# Substitutions in an antibody Fv modelled against Escherichia coli alpha-galactosidase

Target, alpha-galactosidase from Escherichia coli: MMSAPKITFIGAGSTIFVKNILGDVFHREALKTAHIALMDIDPTRLEESHIVVRKLMDSAGASGKITCHTQQKEALQDADFVVVAFSDWRL

Starting Fv, heavy (H:) and light (L:) chains, each numbered sequentially: VH: EVQLVESGGGLVQPGGSLRLSCAASGFSIDRYFIHWVRQAPGKGLEWVAGIGPSGDSTYYADSVKGRFTISADTSKNTAYLQMNSLRAEDTAVYYCARPDVEEGTGFAYWGQGTLVTVSS VL: DIQMTQSPSSLSASVGDRVTITCRASQFIVGSTLAWYQQKPGKAPKLLIYGASKLVSGVPSRFSGSGSGTDFTLTISSLQPEDFATYYCQQNLYSSYTFGQGTKVEIK

Predicted structure:
Amino acid sequence: MMSAPKITFIGAGSTIFVKNILGDVFHREALKTAHIALMDIDPTRLEESHIVVRKLMDSAGASGKITCHTQQKEALQDADFVVVAFSDWRL
Amino acid sequence: EVQLVESGGGLVQPGGSLRLSCAASGFSIDRYFIHWVRQAPGKGLEWVAGIGPSGDSTYYADSVKGRFTISADTSKNTAYLQMNSLRAEDTAVYYCARPDVEEGTGFAYWGQGTLVTVSS
Amino acid sequence: DIQMTQSPSSLSASVGDRVTITCRASQFIVGSTLAWYQQKPGKAPKLLIYGASKLVSGVPSRFSGSGSGTDFTLTISSLQPEDFATYYCQQNLYSSYTFGQGTKVEIK
């Protein structure tokens, strides 16, 4: 069995974007153990996204850990997949 | 039942150091952001520092940056605030606080606070 | 940093009065980041309102929040003896965790 993948979101303060991507990810049973790493330079947006992601994972039965980072290097360490949010000017 | 209990406050001279503890029960501190908020006597609330889940990110108010360090020990389910180079204006009641999933980023849970007095 | 300014700084009111407290942000904020707290002397703050207008479970319905952009309001429709306290607004946006300076509601 493969180890749980690490999925890193750069620009995770784009909460709606992160929620939508993870909603699709957790349709796959094999991805429900994934480690979700959230990175954003703005800790206030990071905290909001963490709350939304934790609620989503609980409702989807996803058991992976969530980590939060204000430094890109730590967020990317050992990442299997990287998702980058573009500009948030549409928010 | 979610509880936060602060300890470690006391009287210290300017330039001194003190470490505050925030002992958590009813939840694991590696699953939530934990914050420190202080209140000088007769004054309003001031956010001081925060630490993300799993202890991977820390952030500080400009007024304490470089002097205070927030940390967590998940094996003891306790967050800490190491305060160095203390000044008179750091005199305050220090609260630890945590949001809840249902109430968003608002601080739903607070401890009862611990008093820090910085005086000659 | 975003500054939060409350008005008034204090007020005197009688039981049964309608009380309105305002909070103004120094720049446009998203209402989802705005919260209101009640604090009684010697006690920790208590969260009343989150998301500008959403009432925390167990908080009496006489409390309500409204507003958007830079102007937000906490209203107590019929003041009760247990409501004499200091009220704070708070926002969390743009790396800024900021409280208003507080509004003290006293017995007339």
């Amino acid at each position: 069995m493969m180890s749980a993948p690490k999925i890193t979101f750069i620009g995770a303060g784009s909460t709606i974007f992160v929620k939508n991507i993870l909603g699709d990810v957790f349709h796959r049973e094999a991805l429900k153990t994934a480690h979700i790493a959230l990175m954003d330079i703005d800790p206030t947006r990071l905290e909001e996204s963490h709350i939304v992601v934790r609620k989503l994972m609980d409702s989807a039965g996803a058991s992976g850990k969530i980590t939060c980072h204000t430094q890109q290097k730590e967020a990317l360490q050992d990442a299997d997949f990287v998702v980058v949010a573009f500009s948030d000017w549409r928010l | 039942e979610v509880q936060l209990v602060e300890s470690g406050g006391g009287l210290v001279q300017p330039g001194g150091s003190l470490r505050l503890s925030c002992a958590a029960s009813g939840f694991s501190i590696d699953r939530y952001f934990i914050h420190w908020v202080r209140q000088a006597p007769g004054k309003g609330l001031e956010w001081v520092a925060g630490i993300g889940p799993s202890g991977d990110s820390t952030y500080y108010a400009d007024s304490v940056k470089g002097r205070f360090t927030i940390s967590a020990d998940t094996s003891k389910n306790t967050a800490y605030l190491q305060m160095n180079s203390l000044r008179a204006e750091d005199t305050a009641v220090y609260y630890c606080a945590r949001p809840d999933v249902e109430e968003g980023t608002g601080f739903a849970y607070w401890g009862q606070g611990t008093l820090v007095t910085v005086s000659s | 940093d975003i500054q939060m300014t409350q008005s008034p700084s204090s007020l005197s009111a009688s039981v049964g009065d309608r009380v309105t407290i305002t909070c103004r942000a120094s720049q446009f904020i998203v209402g989802s980041t705005l919260a209101w707290y009640q604090q009684k002397p010697g006690k920790a703050p208590k969260l009343l309102i989150y998301g500008a207008s959403k009432l925390v479970s167990g908080v009496p319905s006489r409390f309500s929040g409204s507003g958007s952009g830079t102007d937000f309001t906490l209203t107590i429709s019929s003041l009760q003896p247990e409501d004499f306290a200091t009220y704070y607004c708070q926002q969390n946006l743009y790396s800024s965790y900021t409280f208003g300076q507080g509004t003290k509601v006293e017995i007339k």

All structures and binding outcomes here are predictions of how well the interface forms, and none has been tested experimentally.

## H:Tyr32Pro + L:Tyr94Phe

Computed binding goes down sharply with H:Tyr32Pro + L:Tyr94Phe, and the complex cannot be modelled reliably. In the starting sequence, H:Tyr32 in CDR-H1 grazes target His50 (target residues carry no prefix), while the backbone of L:Tyr94 in CDR-L3 hydrogen-bonds to Asp42 and Thr44. Phenylalanine could keep those backbone bonds, and proline may distort CDR-H1, but neither substitution is tested alone.

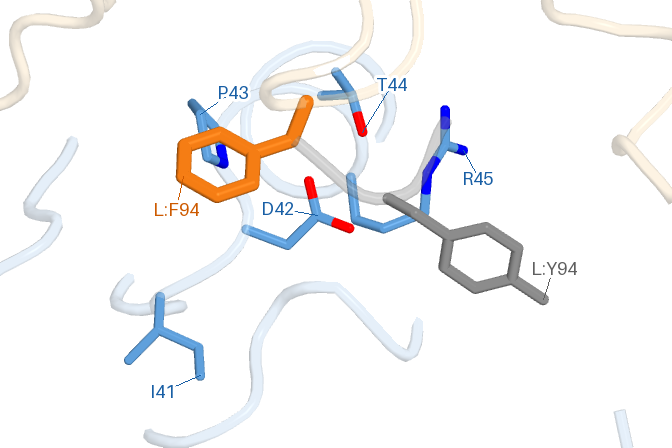
L:Tyr94Phe laid onto the earlier pose near Asp42, Thr44 and Arg45, with the old side chain gray, the new one orange and target residues blue. Throughout, dashed lines are the polar contacts of just the one model drawn; the text follows the consensus of the predictions, so the two can differ.

## H:Ser57Val + L:Tyr97Arg

H:Ser57Val + L:Tyr97Arg is favored by the calculation. In CDR-H2, H:Val57 gives up the serine's hydrogen bond to the Cys68 backbone and lies against Cys68, His69 and Thr70. In CDR-L3, L:Arg97 replaces the tyrosine's contacts with Pro43, Thr44 and Glu47 with a salt bridge to Glu47. Nonpolar packing and charge pairing may both contribute, and the pair is carried forward as the parent sequence.

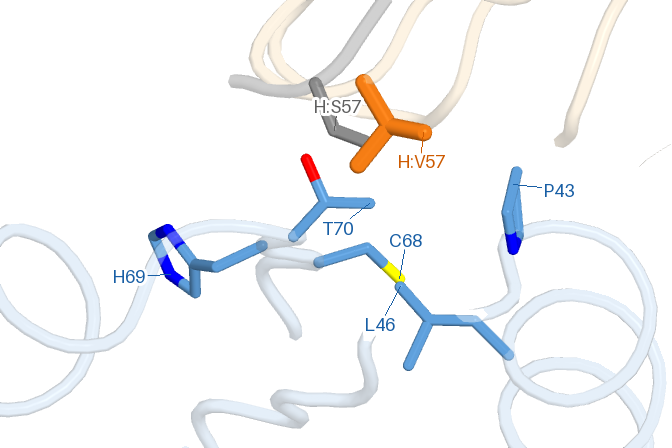
H:Ser57Val beside Pro43, Cys68, His69 and Thr70.

## H:Thr105Tyr

The H:Thr105Tyr variant is predicted to bind much worse than the parent sequence, and no dependable pose emerges. H:Thr105 in CDR-H3 rests against Glu47 and Glu48 on the target helix. A bulky aromatic ring probably does not fit the space that suits threonine.

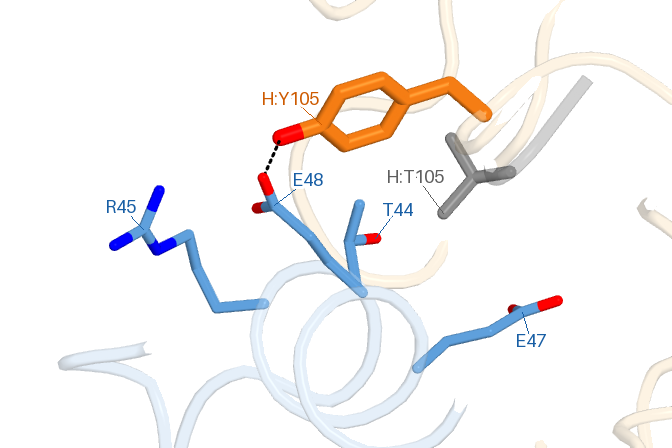
H:Thr105Tyr with Thr44, Arg45, Glu47 and Glu48.

## H:Asp56Pro + H:Glu102Asp

With H:Asp56Pro + H:Glu102Asp, computed binding goes down. H:Asp56 in CDR-H2 brushes Thr67, Cys68 and His69, whereas proline makes no lasting contact. The shorter H:Asp102 in CDR-H3 keeps the salt bridge to Lys55. Elsewhere, H:Pro53 leaves Cys68 and L:Tyr94 loses its backbone bond to Asp42. Proline may reshape CDR-H2, although a cost from the shorter acid cannot be excluded.

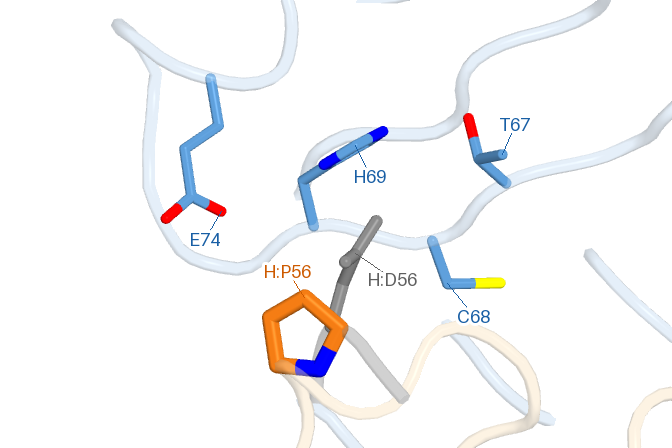
H:Asp56Pro near Thr67, Cys68, His69 and Glu74.

## H:Pro99Val + H:Glu102Ile

The calculation disfavors H:Pro99Val + H:Glu102Ile, both in CDR-H3. H:Val99 meets Ile51 as the proline does, but H:Ile102 cannot form the salt bridge to Lys55 and disengages from the target. Contacts also lapse between H:Pro53 and Cys68, H:Tyr59 and Thr44, and H:Thr105 and Glu47. The missing charge pair and a less constrained loop are both plausible causes.

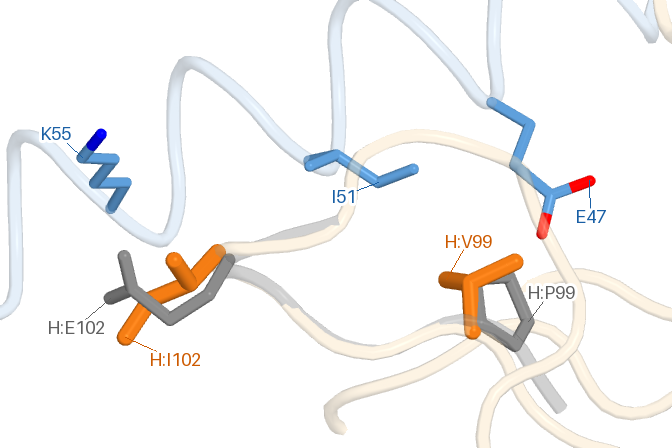
H:Pro99Val + H:Glu102Ile with Glu47, Ile51 and Lys55.

## H:Pro99Phe

H:Pro99Phe alone is predicted to bind worse. The ring reaches Glu47 as well as Ile51, and H:Tyr32 gains a hydrogen bond and packing with Arg54. However, H:Tyr59 loses Thr44, H:Thr105 loses Glu47, and the L:Tyr94 backbone bond to Asp42 disappears. The first two losses also accompany valine here, suggesting that proline helps set how the loops sit on the helix.

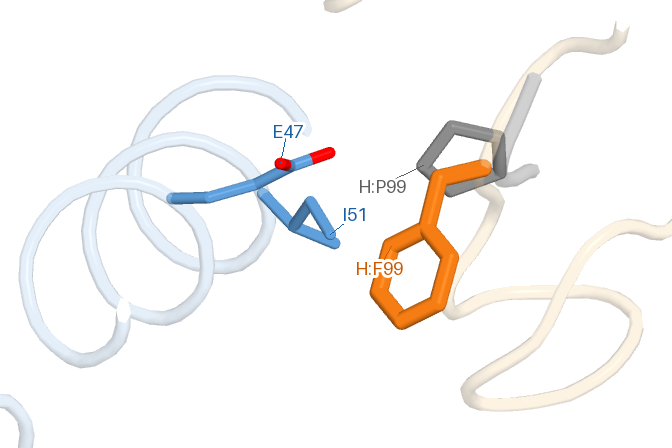
H:Pro99Phe next to Glu47 and Ile51.

## H:Arg31Glu

Computed binding goes up with H:Arg31Glu. H:Arg31 in CDR-H1 forms a salt bridge with Asp58 but brings its positive charge close to Arg54. Glutamate gives up that bridge, stays against Arg54 and hydrogen-bonds to it through the backbone. H:Val57 also gains contact with Pro43 as L:Ser95 loses it. Relief of charge repulsion is the likely benefit, and H:Glu31 joins the parent sequence.

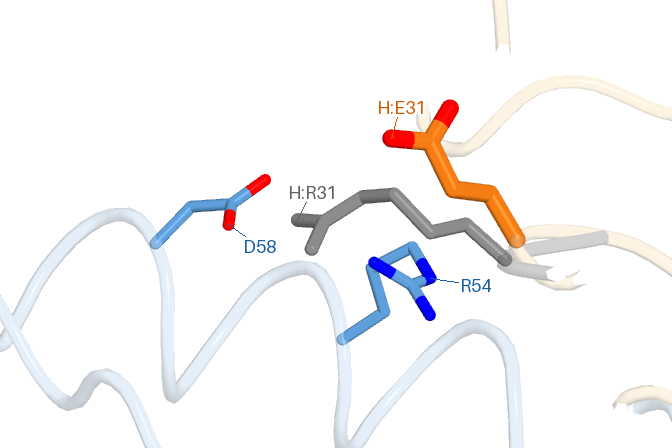
H:Arg31Glu with Arg54 and Asp58.

## L:Asn92Thr

L:Asn92Thr is disfavored by the calculation. Asparagine and threonine at this CDR-L3 position both make only marginal contact with Thr44, so the contacts do not explain the result.

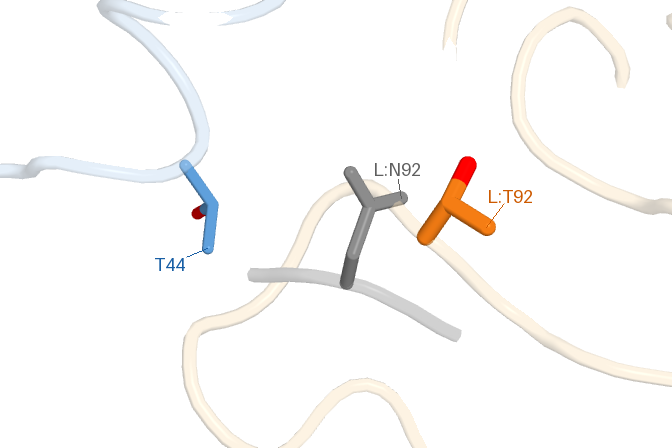
L:Asn92Thr near Thr44.

## H:Glu31Asp + H:Val101Tyr

The variant carrying H:Glu31Asp + H:Val101Tyr is predicted to bind worse. H:Asp31 forms a salt bridge with Arg54, and its backbone bond moves from Arg54 to His50. In CDR-H3, H:Val101 touches only Arg54, whereas tyrosine spreads over Ile51, Arg54 and Lys55 and hydrogen-bonds to Arg54. L:Ser95 gains a backbone bond to Thr44, while H:Val57 loses Pro43. The mostly richer contacts do not account for the outcome, and neither substitution can be singled out.

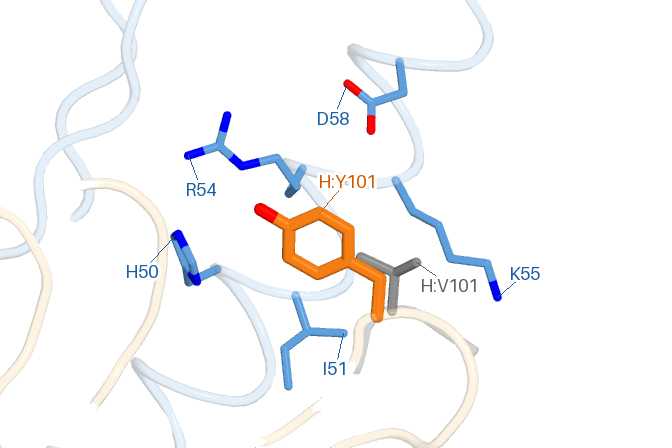
H:Val101Tyr among His50, Ile51, Arg54, Lys55 and Asp58.

## H:Val57Ile + L:Ser32Thr

H:Val57Ile + L:Ser32Thr brings computed binding down. Isoleucine meets Pro43, Cys68, His69 and Thr70 just as valine does, so its extra carbon finds no new partner. In CDR-L1, the hydrogen bond from L:Ser32 to Glu48 dwindles to a faint contact with threonine, and H:Tyr59 loses Thr44. The lost bond may matter, as may crowding by either larger side chain.

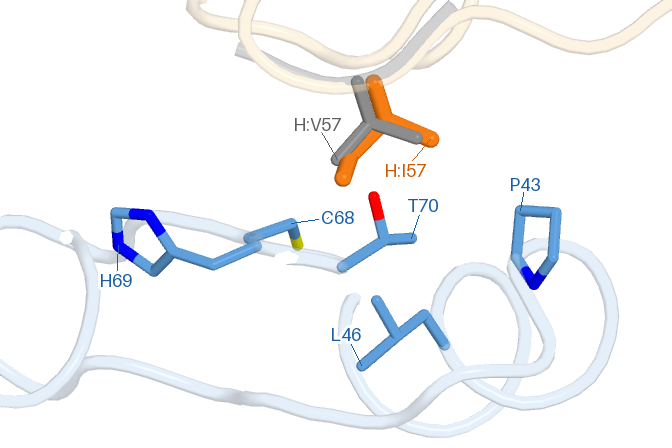
H:Val57Ile against Pro43, Cys68, His69 and Thr70.

## H:Phe33Val + L:Tyr94Phe

The calculation strongly disfavors H:Phe33Val + L:Tyr94Phe and cannot place the Fv with confidence. In the parent sequence, H:Phe33 in CDR-H1 spans Glu47 and His50 on the helix and Cys68 on the neighboring strand, a reach valine is unlikely to match. L:Tyr94, whose backbone binds Asp42 and Thr44, is also replaced in the first trial, with a similar result, so its hydroxyl may matter too.

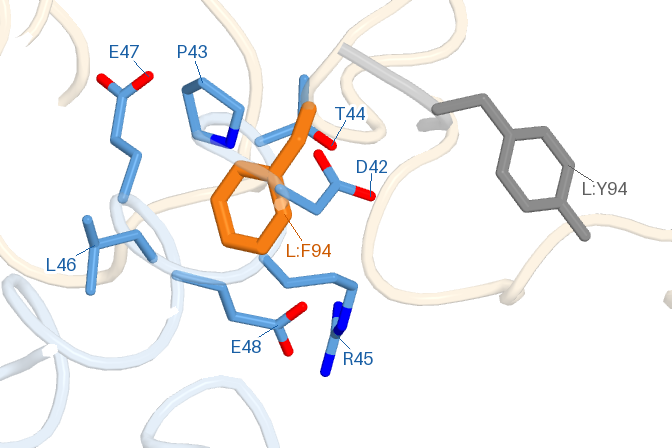
L:Tyr94Phe laid onto the earlier pose beside the target segment from Asp42 to Glu48.

## H:Phe33Gly + L:Leu93Gln

H:Phe33Gly + L:Leu93Gln is predicted to bind much worse. Glycine retains only a trace of contact with Glu47, and the pose shifts, separating H:Pro53 from Cys68 and H:Val57 from His69 and Thr70. In CDR-L3, L:Gln93 trades leucine's packing against Arg45 for a backbone bond to it and contact with Trp89, while L:Ser95 gains hydrogen bonds to Thr44. Removing the ring probably unseats the heavy chain, though the glutamine's share is unknown.

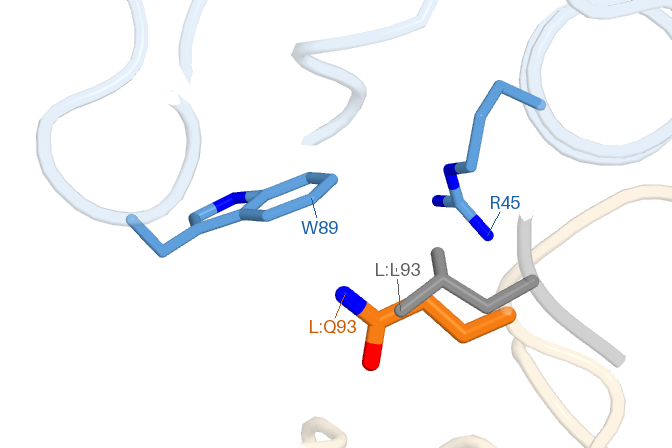
L:Leu93Gln near Arg45 and Trp89, with the old binder laid onto the new pose.

## H:Gly52Tyr + L:Leu93Tyr

With H:Gly52Tyr + L:Leu93Tyr, computed binding goes up. H:Gly52 in CDR-H2 has no persistent target contact. Tyrosine lies against His50, Ile66, Thr67 and Cys68 and hydrogen-bonds to His50, Arg54 and the Ile66 backbone, apparently filling space between helix and strand. H:Ser54 and H:Asp56 now pair backbone to backbone with Cys68, and H:Asp56 also bonds to the Thr70 backbone, while H:Pro53 loses His50 and Cys68 and H:Val57 loses Pro43.

L:Tyr93 keeps the packing against Arg45 and adds backbone bonds to Thr44 and Arg45. Either tyrosine may contribute, and both enter the parent sequence.

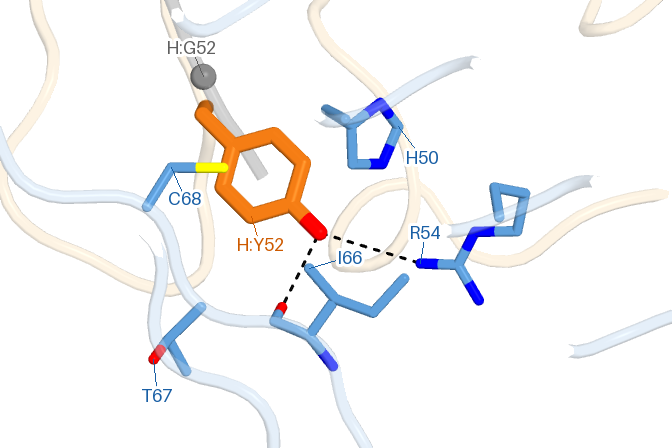
H:Gly52Tyr with His50, Arg54, Ile66, Thr67 and Cys68.

## L:Arg97Leu

The L:Arg97Leu variant is predicted to bind worse. Leucine only skims Thr44, and the salt bridge to Glu47 is gone. L:Tyr93 loses its backbone bonds, and H:Glu102 its packing against Lys55. New hydrogen bonds from L:Ser32 to Glu48, L:Asn92 to Glu47 and the L:Ser95 backbone to Asp42 evidently do not compensate. This single substitution supports a role for the positive charge facing Glu47.

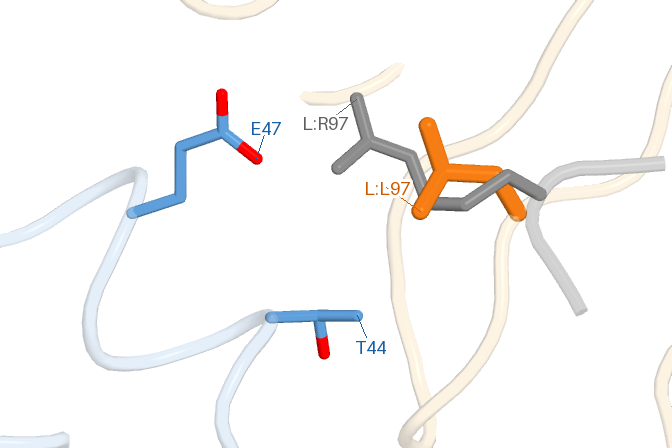
L:Arg97Leu beside Thr44 and Glu47.

## H:Tyr59Ile + L:Arg97Ile

Computed binding goes down steeply with H:Tyr59Ile + L:Arg97Ile. In CDR-H2, H:Ile59 keeps the contact with Pro43 but lacks the tyrosine's hydrogen bond to Glu47, and L:Ile97 offers Glu47 a glancing contact in place of a salt bridge. L:Ser95 gains a backbone bond to Thr44, but L:Tyr93 loses its bond to Arg45 and H:Glu102 its packing against Lys55. Stripping polar partners from Glu47 on both chains plausibly explains a larger drop than with L:Arg97Leu.

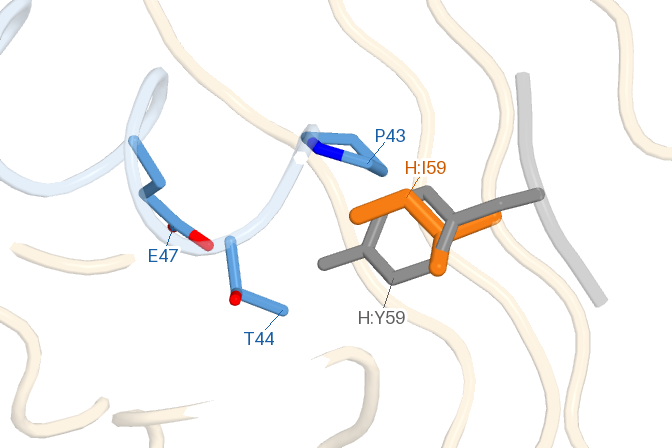
H:Tyr59Ile near Pro43, Thr44 and Glu47.

## H:Glu31Gln

H:Glu31Gln leaves computed binding about level, and the parent sequence keeps glutamate. H:Glu31 lies against Arg54, with backbone bonds to His50 and Arg54. Glutamine keeps the His50 bond, hydrogen-bonds to Arg54 and the Ile66 backbone, and touches Lys65 and Ile66. Since a neutral amide serves about as well, the earlier gain here probably comes from removing arginine more than from adding negative charge.

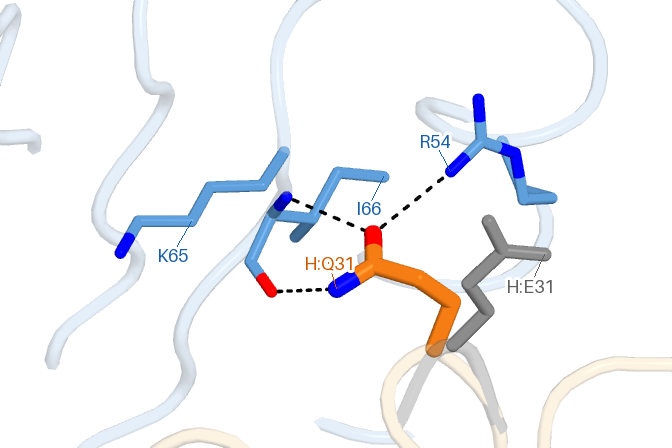
H:Glu31Gln with Arg54, Lys65 and Ile66.

## L:Tyr93Trp

The L:Tyr93Trp variant is predicted to bind about as well as the parent sequence and is not carried forward. Tryptophan preserves the backbone bonds to Thr44 and Arg45 and the packing against Arg45. These contacts need no tyrosine hydroxyl, which may explain why either ring serves.

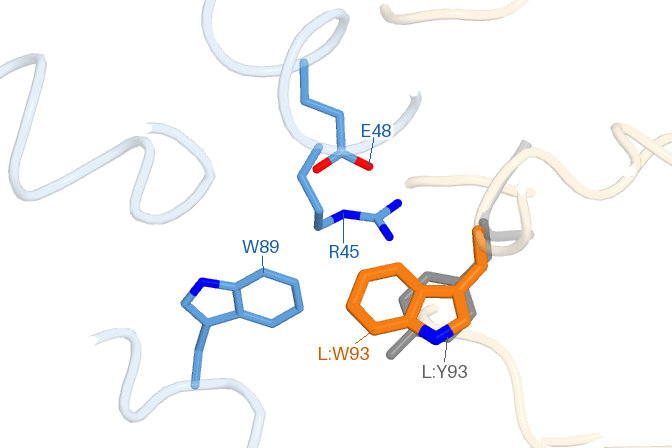
L:Tyr93Trp near Arg45, Glu48 and Trp89.

## Final design and target preferences

The best design carries H:Arg31Glu + H:Gly52Tyr + H:Ser57Val + L:Leu93Tyr + L:Tyr97Arg. It has a confidently modelled interface and is predicted to bind much better than the starting Fv.

Final sequence: VH: EVQLVESGGGLVQPGGSLRLSCAASGFSIDEYFIHWVRQAPGKGLEWVAGIYPSGDVTYYADSVKGRFTISADTSKNTAYLQMNSLRAEDTAVYYCARPDVEEGTGFAYWGQGTLVTVSS VL: DIQMTQSPSSLSASVGDRVTITCRASQFIVGSTLAWYQQKPGKAPKLLIYGASKLVSGVPSRFSGSGSGTDFTLTISSLQPEDFATYYCQQNYYSSRTFGQGTKVEIK

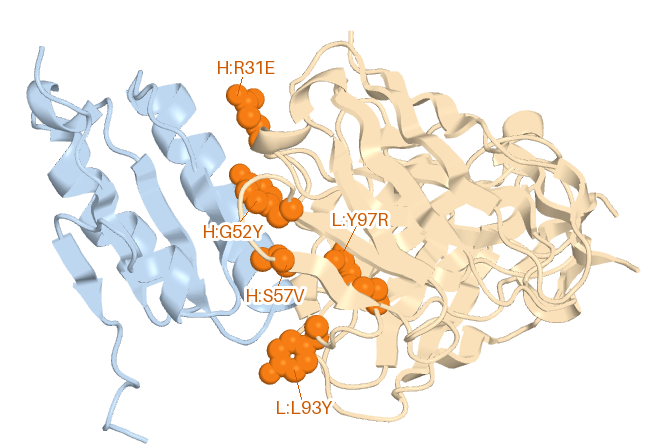
The whole final complex, with the target pale blue, the binder pale orange and side chains that differ from the start as orange spheres.

The predictions favor a binder that covers both the helix from Pro43 to Lys55 and the strand from Ile66 to His69. On the helix, they favor polar partners around Glu47: a positive charge at L:Arg97 and hydrogen bonds from H:His35 and H:Tyr59. The basic end suits glutamate or glutamine at H:31, near Arg54, and an acid at H:102, facing Lys55.

Between helix and strand, the favored design places the aromatic rings of H:Phe33 and H:Tyr52 against His50 and Cys68. The backbones of H:Ser54 and H:Asp56 pair with the strand, and compact, nonpolar H:Val57 lies along it. At Arg45, tyrosine or tryptophan suits L:93. Several of these preferences rest on paired substitutions and are therefore less certain.

The calculation disfavors arginine at H:31, leucine in place of L:Arg97, threonine at L:92, and bulky rings replacing H:Pro99 or H:Thr105. Shrinking H:Phe33, removing the L:Tyr94 hydroxyl and placing proline at H:32 or H:56 occur only in disfavored pairs and warrant caution. Added contacts alone do not ensure better predicted binding, especially when established ones are lost elsewhere.